# Mutational analysis of a minibinder against acetylglutamate kinase

Target, acetylglutamate kinase: MKTRDMNRDWIATAATLNAALPYLQRYDDAIVVIKLGGHAMGSDEAMESFARDVVLLRQVGVNPVVVHGGGPMINAMLKKLDIQSEFVNGKRVTDVATVEVVEMVLSGVVNKRIVQEINRQGGKAVGLSGKDANLMICDQTNPDLGFVGTPTEMNPDLLRNLFAHDIIPVIAPLGAGREGETFNVNGDTAAGAIAAALKADRLLLLTDVSGVKNGEGEVLTELKAGQIREMIADGTIAGGMIPKTETALDALDNGVRAVVILDGRVDNAVLLELYTEHGAGSLIRRD

Starting minibinder: GEEEKKALEKELEQLKRIKKYHKKALQLLFDGYLEDINEEMSKAEGEDYEELLQEKIEDSEVFNELFEIGEEYQQKEFKKLRERIKEAENS

A model of the two together, with the target as the first chain:
């Protein structure tokens, strides 16, 4: 029974790859930055399916970059170590002890889990953080939050060299401070900064929602930046979607061709987004 | 023209590369399928083994069809492109 379900997954993916044939030239040598979060990180089966899709993208000529989070595993490790967190306006204050745990969990545990699965699926992945080759240099976002950073200088040449050698970068969302600090960086923010630095053809934000919804609850499949700004202003976009759509707008302003807010609960969401007419989420372009 | 012909010949080389990519990707998926079904068959006996064997036969036929569809699509695209190169030679 379990093997039967997996066999149908292999066949369904192969059928999707065939349906992709008209689109393969469009994305040949394209740079696609994928922020892995939510449901896709929640189970071994979801991770396996995601890694398979990423390997297939590389196999057909795309240059994928994976950026991840790790909040639940950070929380679990802080609890295990009996490190209590202060919160200011609902945000974790990241002191020295906390950022050391964040770095170990993100760069080690979470990062290398993703790397190993991509390698198991037949790809070549390398795990990095924003500290490697000074990929992402940050200023402190807010002194009251401690070692939380905002990217201010990006050095993406390492990533271009990895693409040239058929290597899939997997990036933990950490940055280097100008005085030797380590900064925790929001995963969406890090993915946006990396995509902007690469002038990526797509930034895919894998989420637990179906996309951007109108006032009647219907998912909008294509939007312009101006529409997003209006929907934030009138309250149609609210809550956690505000910072996510603001990240998308910033990436578009800095040269990313399109940003997609993608439902990570959909099997093969990345392949469906790139290789079908409707995709699997909300595509956002400049005006 | 000669510049148009050169651009189309570059596109032909890209199409050859993409044909190779697609075939390799389908093979990767089929190999993964075979590894999974063969592992389950190695643990099965009697009627369970025979049911898995029948499933493997049927699924392999589906993969064969997918390979054939891919080849047919690619062959049509190569034909179209070669015709465009011929037309560019005459202009």
């Amino acid at each position: 029974m379990k093997t039967r379900d997996m066999n149908r997954d292999w066949i369904a993916t192969a059928a999707t790859l065939n349906a992709a044939l008209p689109y393969l030239q469009r994305y040949d040598d394209a740079i696609v930055v994928i922020k892995l979060g939510g449901h896709a990180m929640g189970s071994d089966e979801a991770m396996e399916s995601f890694a398979r899709d990423v390997v297939l993208l590389r196999q057909v000529g795309v240059n994928p970059v994976v950026v991840h989070g790790g909040g639940p595993m950070i929380n679990a490790m802080l609890k295990k170590l009996d490190i209590q967190s202060e919160f200011v306006n609902g945000k974790r204050v990241t002191d020295v002890a906390t950022v050391e745990v964040v770095e170990m969990v993100l760069s080690g545990v979470v990062n290398k889990r993703i790397v190993q699965e991509i390698n198991r699926q037949g790809g070549k992945a390398v795990g990095l953080s924003g500290k490697d080759a000074n990929l992402m240099i940050c200023d402190q976002t807010n002194p009251d939050l401690g070692f939380v950073g905002t990217p201010t200088e990006m050095n993406p040449d390492l990533l271009r060299n990895l693409f040239a050698h058929d290597i899939i970068p997997v990036i933990a969302p950490l940055g280097a401070g100008r005085e030797g600090e380590t900064f925790n960086v929001n995963g969406d923010t890090a993915a946006g900064a990396i995509a902007a630095a690469l002038k990526a053809d797509r930034l895919l934000l894998l989420t637990d929602v179906s996309g951007v919804k109108n006032g009647e609850g219907e998912v909008l499949t294509e939007l312009k930046a101006g529409q997003i700004r209006e929907m934030i202003a009138d309250g149609t976009i609210a809550g956690g979607m505000i910072p996510k759509t603001e990240t998308a707008l910033d990436a578009l302003d800095n040269g990313v061709r399109a940003v997609v807010i993608l439902d990570g609960r959909v099997d093969n969401a990345v392949l469906l987004e790139l290789y079908t007419e409707h995709g699997a989420g909300s595509l956002i372009r400049r005006d | 023209g000669e510049e148009e012909k050169k651009a189309l010949e570059k596109e032909l080389e890209q199409l050859k590369r993409i044909k190779k990519y697609h075939k390799k990707a389908l093979q990767l998926l089929f190999d993964g399928y075979l590894e999974d079904i063969n592992e389950e068959m190695s643990k099965a006996e009697g009627e369970d083994y025979e049911e898995l064997l029948q499933e493997k036969i049927e699924d392999s036929e589906v993969f064969n069809e997918l390979f054939e569809i891919g080849e047919e699509y690619q062959q049509k695209e190569f034909k179209k492109l070669r015709e465009r190169i011929k037309e560019a030679e005459n202009s």

All structures and changes in binding were predicted computationally, and none was measured experimentally.

## Helix 1 opposite target Asp28 and Gln59

The first step, Arg17→Leu, replaced a binder residue that formed a salt bridge with target Asp28. Predicted binding was reduced, so the starting design remained the reference, the best design so far. The variant could not be placed reliably on the target, possibly because leucine offered Asp28 no complementary charge.

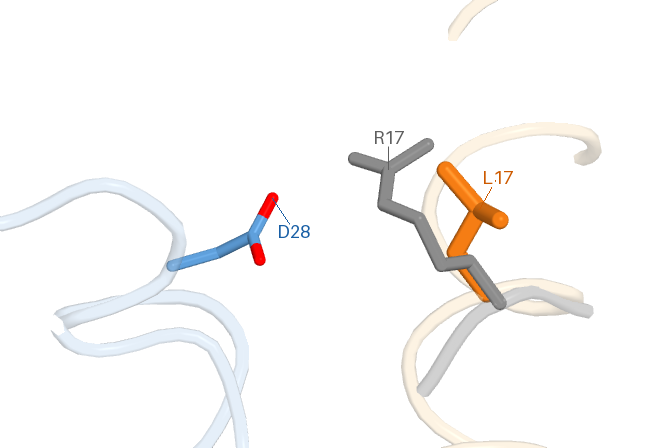
Arg17→Leu beside target Asp28, with the old side chain in gray, the new one in orange and the target in blue. Each close-up shows one of several predicted models, with close polar atoms joined by dashes; a bond that most other predictions lack is treated as absent in the text.

Ala25→Tyr + Ile37→His changed an alanine resting against target Gln59 and an isoleucine that only grazed target Asn7. The modelled interface deteriorated sharply, and no dependable binding geometry emerged. Tyrosine may have been too bulky for the alanine's space, but the two mutations could not be separated.

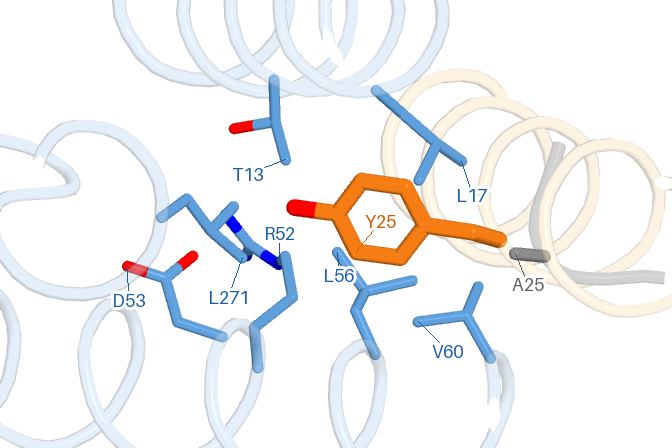
Ala25→Tyr, laid onto the reference pose, near target Leu17, Arg52, Leu56 and Val60.

Ala25→Ile + Glu55→Tyr altered the same alanine along with a helix 2 glutamate, which formed a salt bridge with target Arg4 and a hydrogen bond with target Asn7. By the model, this variant was much less likely to bind, and its placement was uncertain. Both rejected pairs enlarged residue 25, which suggested crowding there without establishing it.

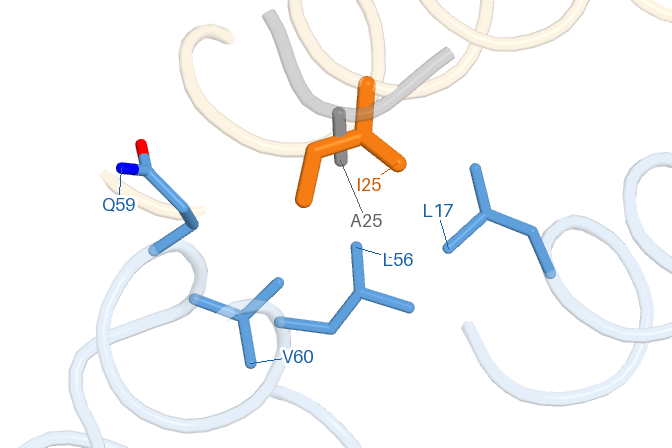
Ala25→Ile among target Leu17, Leu56, Gln59 and Val60.

## The surface around target Trp10 and its flanks

In Leu29→Ala + Glu55→Leu, the glutamate was replaced together with a leucine that contacted target Trp10, Thr13, Ala14, Arg52 and Leu56. The pair was predicted to be tolerated, but brought no gain and was not kept. Ala29 retained only Trp10, while Leu55 lay against target Arg4 without a salt bridge. Binder His22 and Ala25 gained contacts with target Leu17, and the binder Gly32 backbone hydrogen-bonded to Trp10. Helix 1 may have settled closer, offsetting the losses.

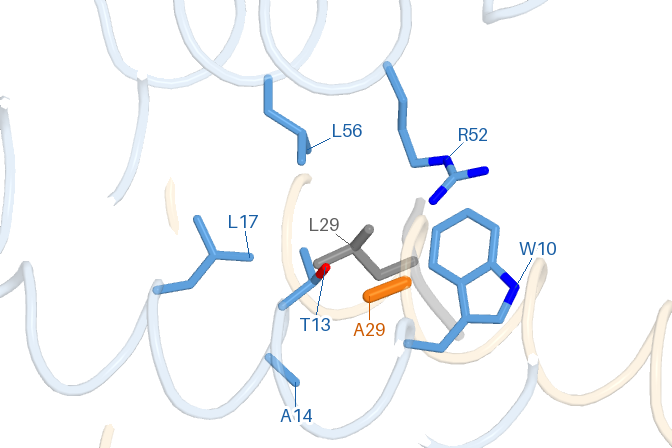
Leu29→Ala facing target Trp10, Thr13, Ala14, Arg52 and Leu56.

Lys24→Leu exchanged a binder lysine that lay against target Gln59. Predicted binding was greatly reduced, and the complex was too uncertain for contacts to be assigned. A long, flexible side chain with a charged tip may have suited this polar neighbour better than a branched hydrocarbon.

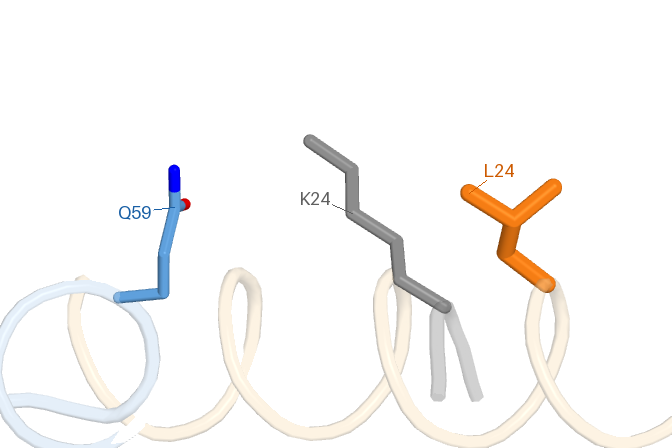
Lys24→Leu next to target Gln59.

The next step, Ile37→Ala, shortened the residue that brushed target Asn7. It was predicted to be severely damaging, leaving no reliable docking arrangement. So marginal a contact did not explain the result, although Ile37 may have supported the binder's own fold. The earlier loss with Ala25→Tyr + Ile37→His could therefore have come from either position.

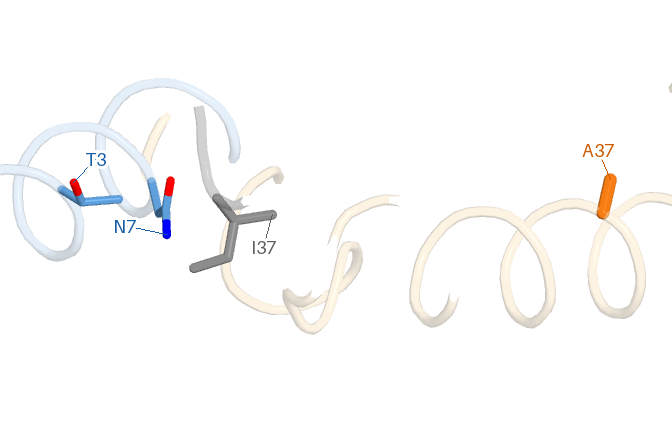
Ile37→Ala, superimposed on the reference pose, near target Thr3 and Asn7.

## Contacts along both binder helices

Glu11→Ile affected a residue at the fringe of the interface, just within reach of target Gln25. Predicted binding was essentially unchanged, and the reference stood. Isoleucine likewise only skimmed Gln25, probably burying too little surface to matter.

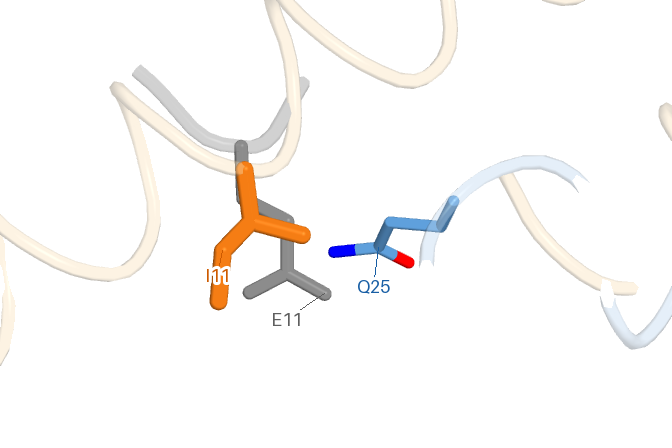
Glu11→Ile near target Gln25.

Leu28→Met + Glu40→Gln replaced a leucine with no consistent target contact and a glutamate that touched and hydrogen-bonded to target Thr3. The modelled interface improved, and this variant became the reference. Met28 reached target Val55 and Leu56, while Gln40 stayed against Thr3 but hydrogen-bonded to target Asn7. Binder Ile18 also gained contact with target Asp28. Flexible methionine may have reached nonpolar surface that leucine could not, and a glutamine amide can both donate and accept hydrogen bonds, but neither mutation was tested alone.

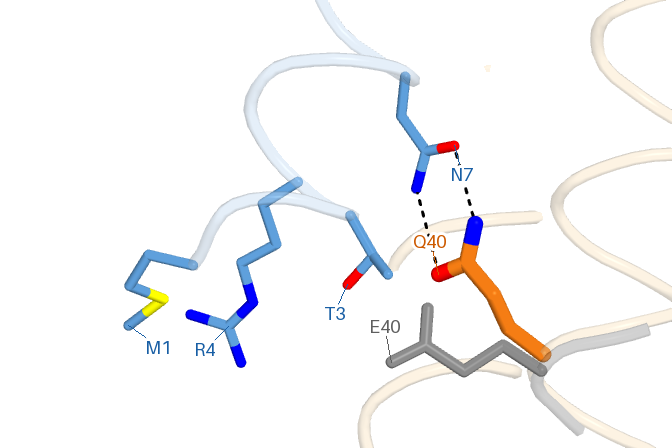
Glu40→Gln with target Met1, Thr3, Arg4 and Asn7.

On helix 2, Phe63→Trp enlarged a ring seated against target Trp10, Ile11 and Ala14. The variant was about as likely to bind, by the model, and was not adopted. Tryptophan met the same three residues, suggesting that phenylalanine already covered the patch. Elsewhere, binder Glu55 gained a salt bridge with target Arg8, and binder Leu66 lost its packing against target Asn18.

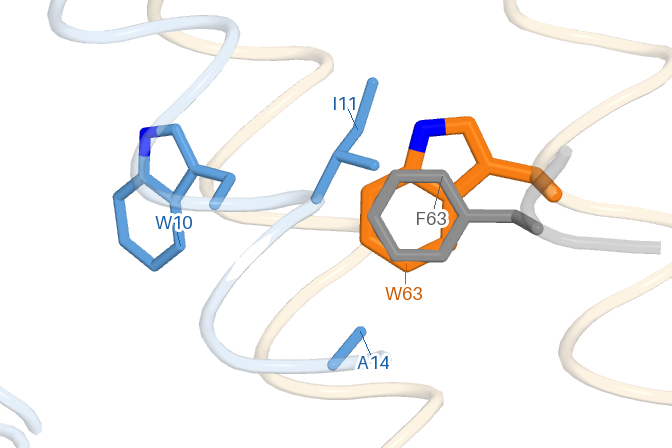
Phe63→Trp against target Trp10, Ile11 and Ala14.

Tyr21→Pro + Lys24→Arg changed a tyrosine lying across target Gln59, Val60 and Gly61, and the lysine beside Gln59. A large deterioration of the modelled interface followed. Both new residues made only glancing contact, and binder Gln14 lost its hydrogen bonds to target Gln25 and Asp28. Proline lacks a backbone amide hydrogen and may have distorted helix 1, though a contribution from arginine could not be excluded.

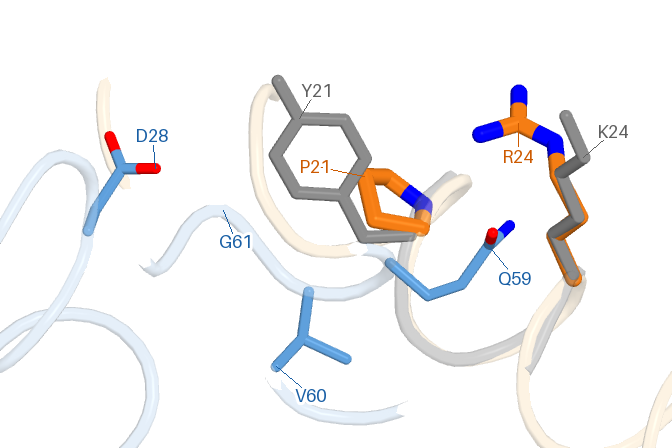
Tyr21→Pro + Lys24→Arg opposite target Asp28, Gln59, Val60 and Gly61.

Asp59→Tyr replaced a binder aspartate that touched target Ile11 in the reference. The mutation was predicted to be tolerated and was not carried forward. The ring kept Ile11 and added target Asn7, but the extra contact was perhaps too exposed to contribute much.

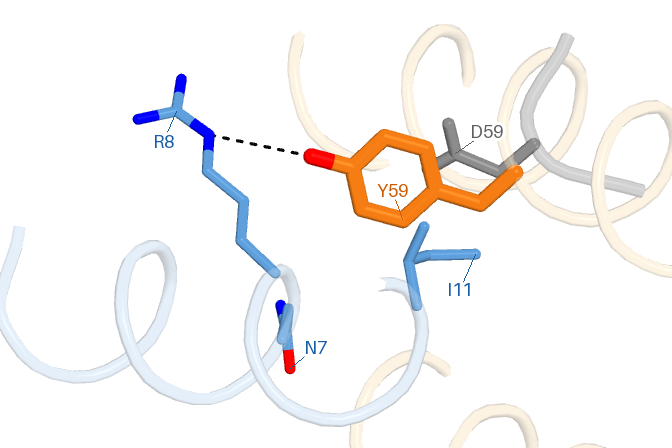
Asp59→Tyr beside target Asn7, Arg8 and Ile11.

Met28→Ile + Leu29→Phe altered the methionine on target Val55 and Leu56 and the leucine wedged between the target helices bearing Trp10 and Leu56. Predicted binding was strongly reduced, with no trustworthy pose. Because alanine at position 29 had been tolerated in another pair, overfilling by phenylalanine was plausible. So was a poor fit of the shorter, β-branched isoleucine at position 28.

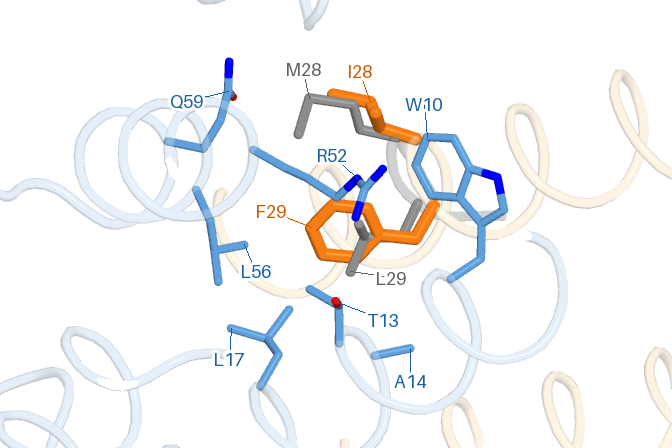
Met28→Ile + Leu29→Phe among target Trp10, Ala14, Arg52, Leu56 and Gln59.

## The region around target Leu24, Val60 and Leu21

Ile18→Leu moved the branch point of a side chain that contacted target Leu24 and Asp28. This was predicted to be advantageous, and the variant became the reference. Leu18 kept both partners and added target Gln25. Its shape probably fitted this surface better, and leucine's greater helix propensity may also have helped.

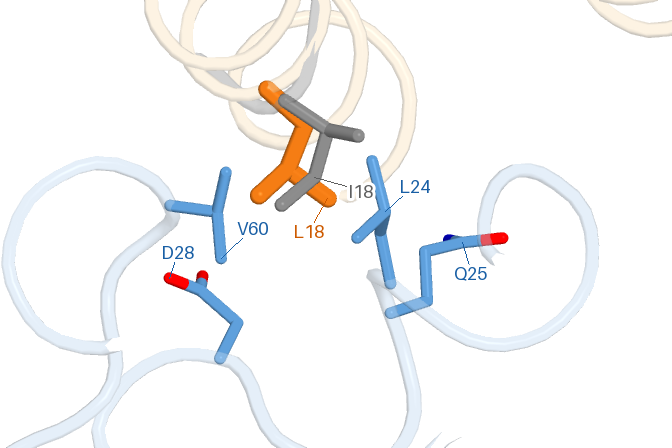
Ile18→Leu with target Leu24, Gln25, Asp28 and Val60.

Tyr21→Asn put a small amide in place of the ring covering target Gln59, Val60 and Gly61. By the model, the variant was more likely to bind, and it was taken as the new reference. Asn21 scarcely reached Gln59 and Val60, while binder His22 gained a hydrogen bond to the backbone of target Leu17. Asparagine's own contacts did not explain the gain, but removing the ring without introducing a proline may have let the helix seat better.

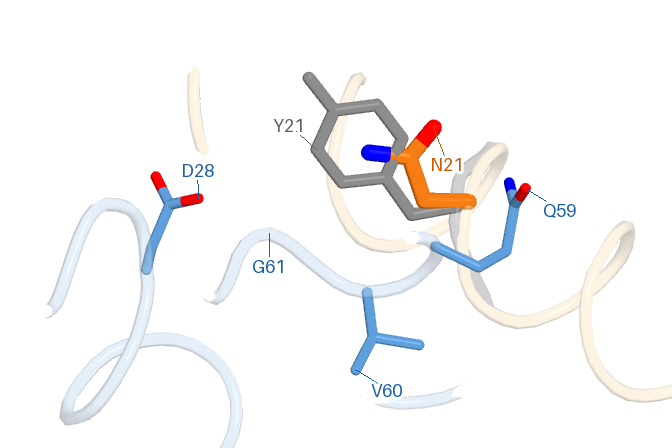
Tyr21→Asn near target Asp28, Gln59, Val60 and Gly61.

Leu18→Asp introduced a charge where leucine met target Leu24, Gln25 and Asp28. The modelled interface deteriorated, so leucine was retained. Asp18 still touched Leu24 but sat close to the negatively charged Asp28. Hydrogen bonds from binder Glu11 and Gln14 to target Gln25 were lost, as was that from binder His22 to target Leu17. Charge repulsion and reduced nonpolar packing were the likely causes.

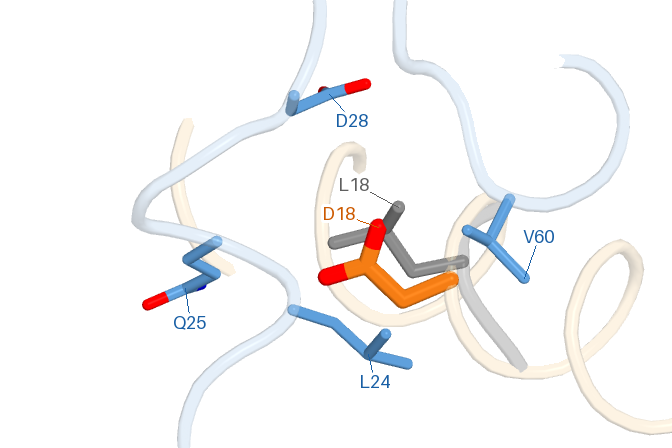
Leu18→Asp facing target Leu24, Gln25 and Asp28.

Tyr73→Trp changed a helix 2 ring that rested on target Leu21 and Pro22. Predicted binding was about the same, and the mutation was not kept. Trp73 contacted only Leu21. Binder Lys19 also gained Leu21, whereas binder His22 lost its hydrogen bond to target Asn18, and these and other small shifts may have cancelled out.

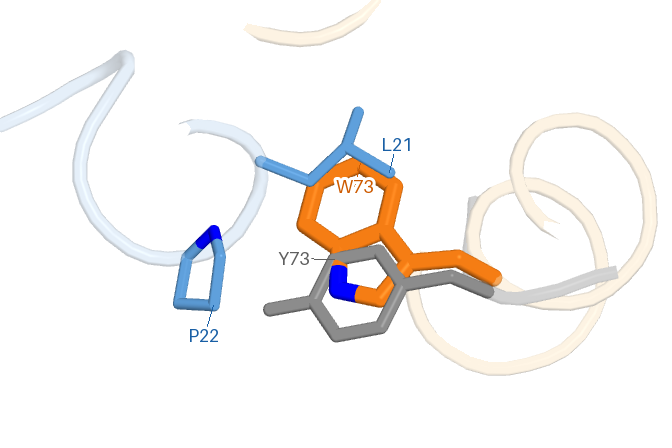
Tyr73→Trp beside target Leu21 and Pro22.

## The interface as a whole

The best design carried Ile18→Leu + Tyr21→Asn + Leu28→Met + Glu40→Gln. Its predicted binding was greatly improved over the start, and its interface was modelled with confidence.

Final sequence: GEEEKKALEKELEQLKRLKKNHKKALQMLFDGYLEDINEQMSKAEGEDYEELLQEKIEDSEVFNELFEIGEEYQQKEFKKLRERIKEAENS

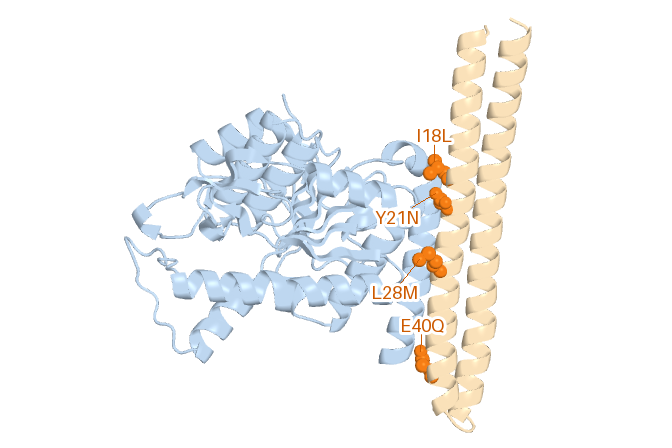
The whole final complex, with the target in pale blue, the binder in pale orange and side chains that differ from the start as orange spheres.

The predictions favored a largely nonpolar strip along target residues 10 to 24, supplied by binder Leu18, His22, Leu26, Leu29, Tyr33, Phe63, Leu66 and Tyr73, although several of these were never mutated. Polar contacts closed both ends: binder Glu11, Gln14 and Arg17 engaged target Gln25 and Asp28, while binder Gln40 and Glu55 engaged target Thr3, Arg4 and Asn7.

Among single mutations, the model preferred leucine at binder position 18 and a small amide at 21, and it favored keeping Arg17, Lys24 and Ile37. Flexible methionine at 28, which lay against target Gln59 in the final complex, and neutral glutamine at 40 were favored as a pair. Larger side chains at 59, 63 and 73 offered no predicted gain. The predictions argued against an acidic residue at 18 beside target Asp28, leucine in place of the basic residues at 17 and 24, and truncation at 37. Less certainly, because the evidence came from paired mutations, they also disfavored proline at 21, isoleucine at 28 and added bulk at 25 or 29.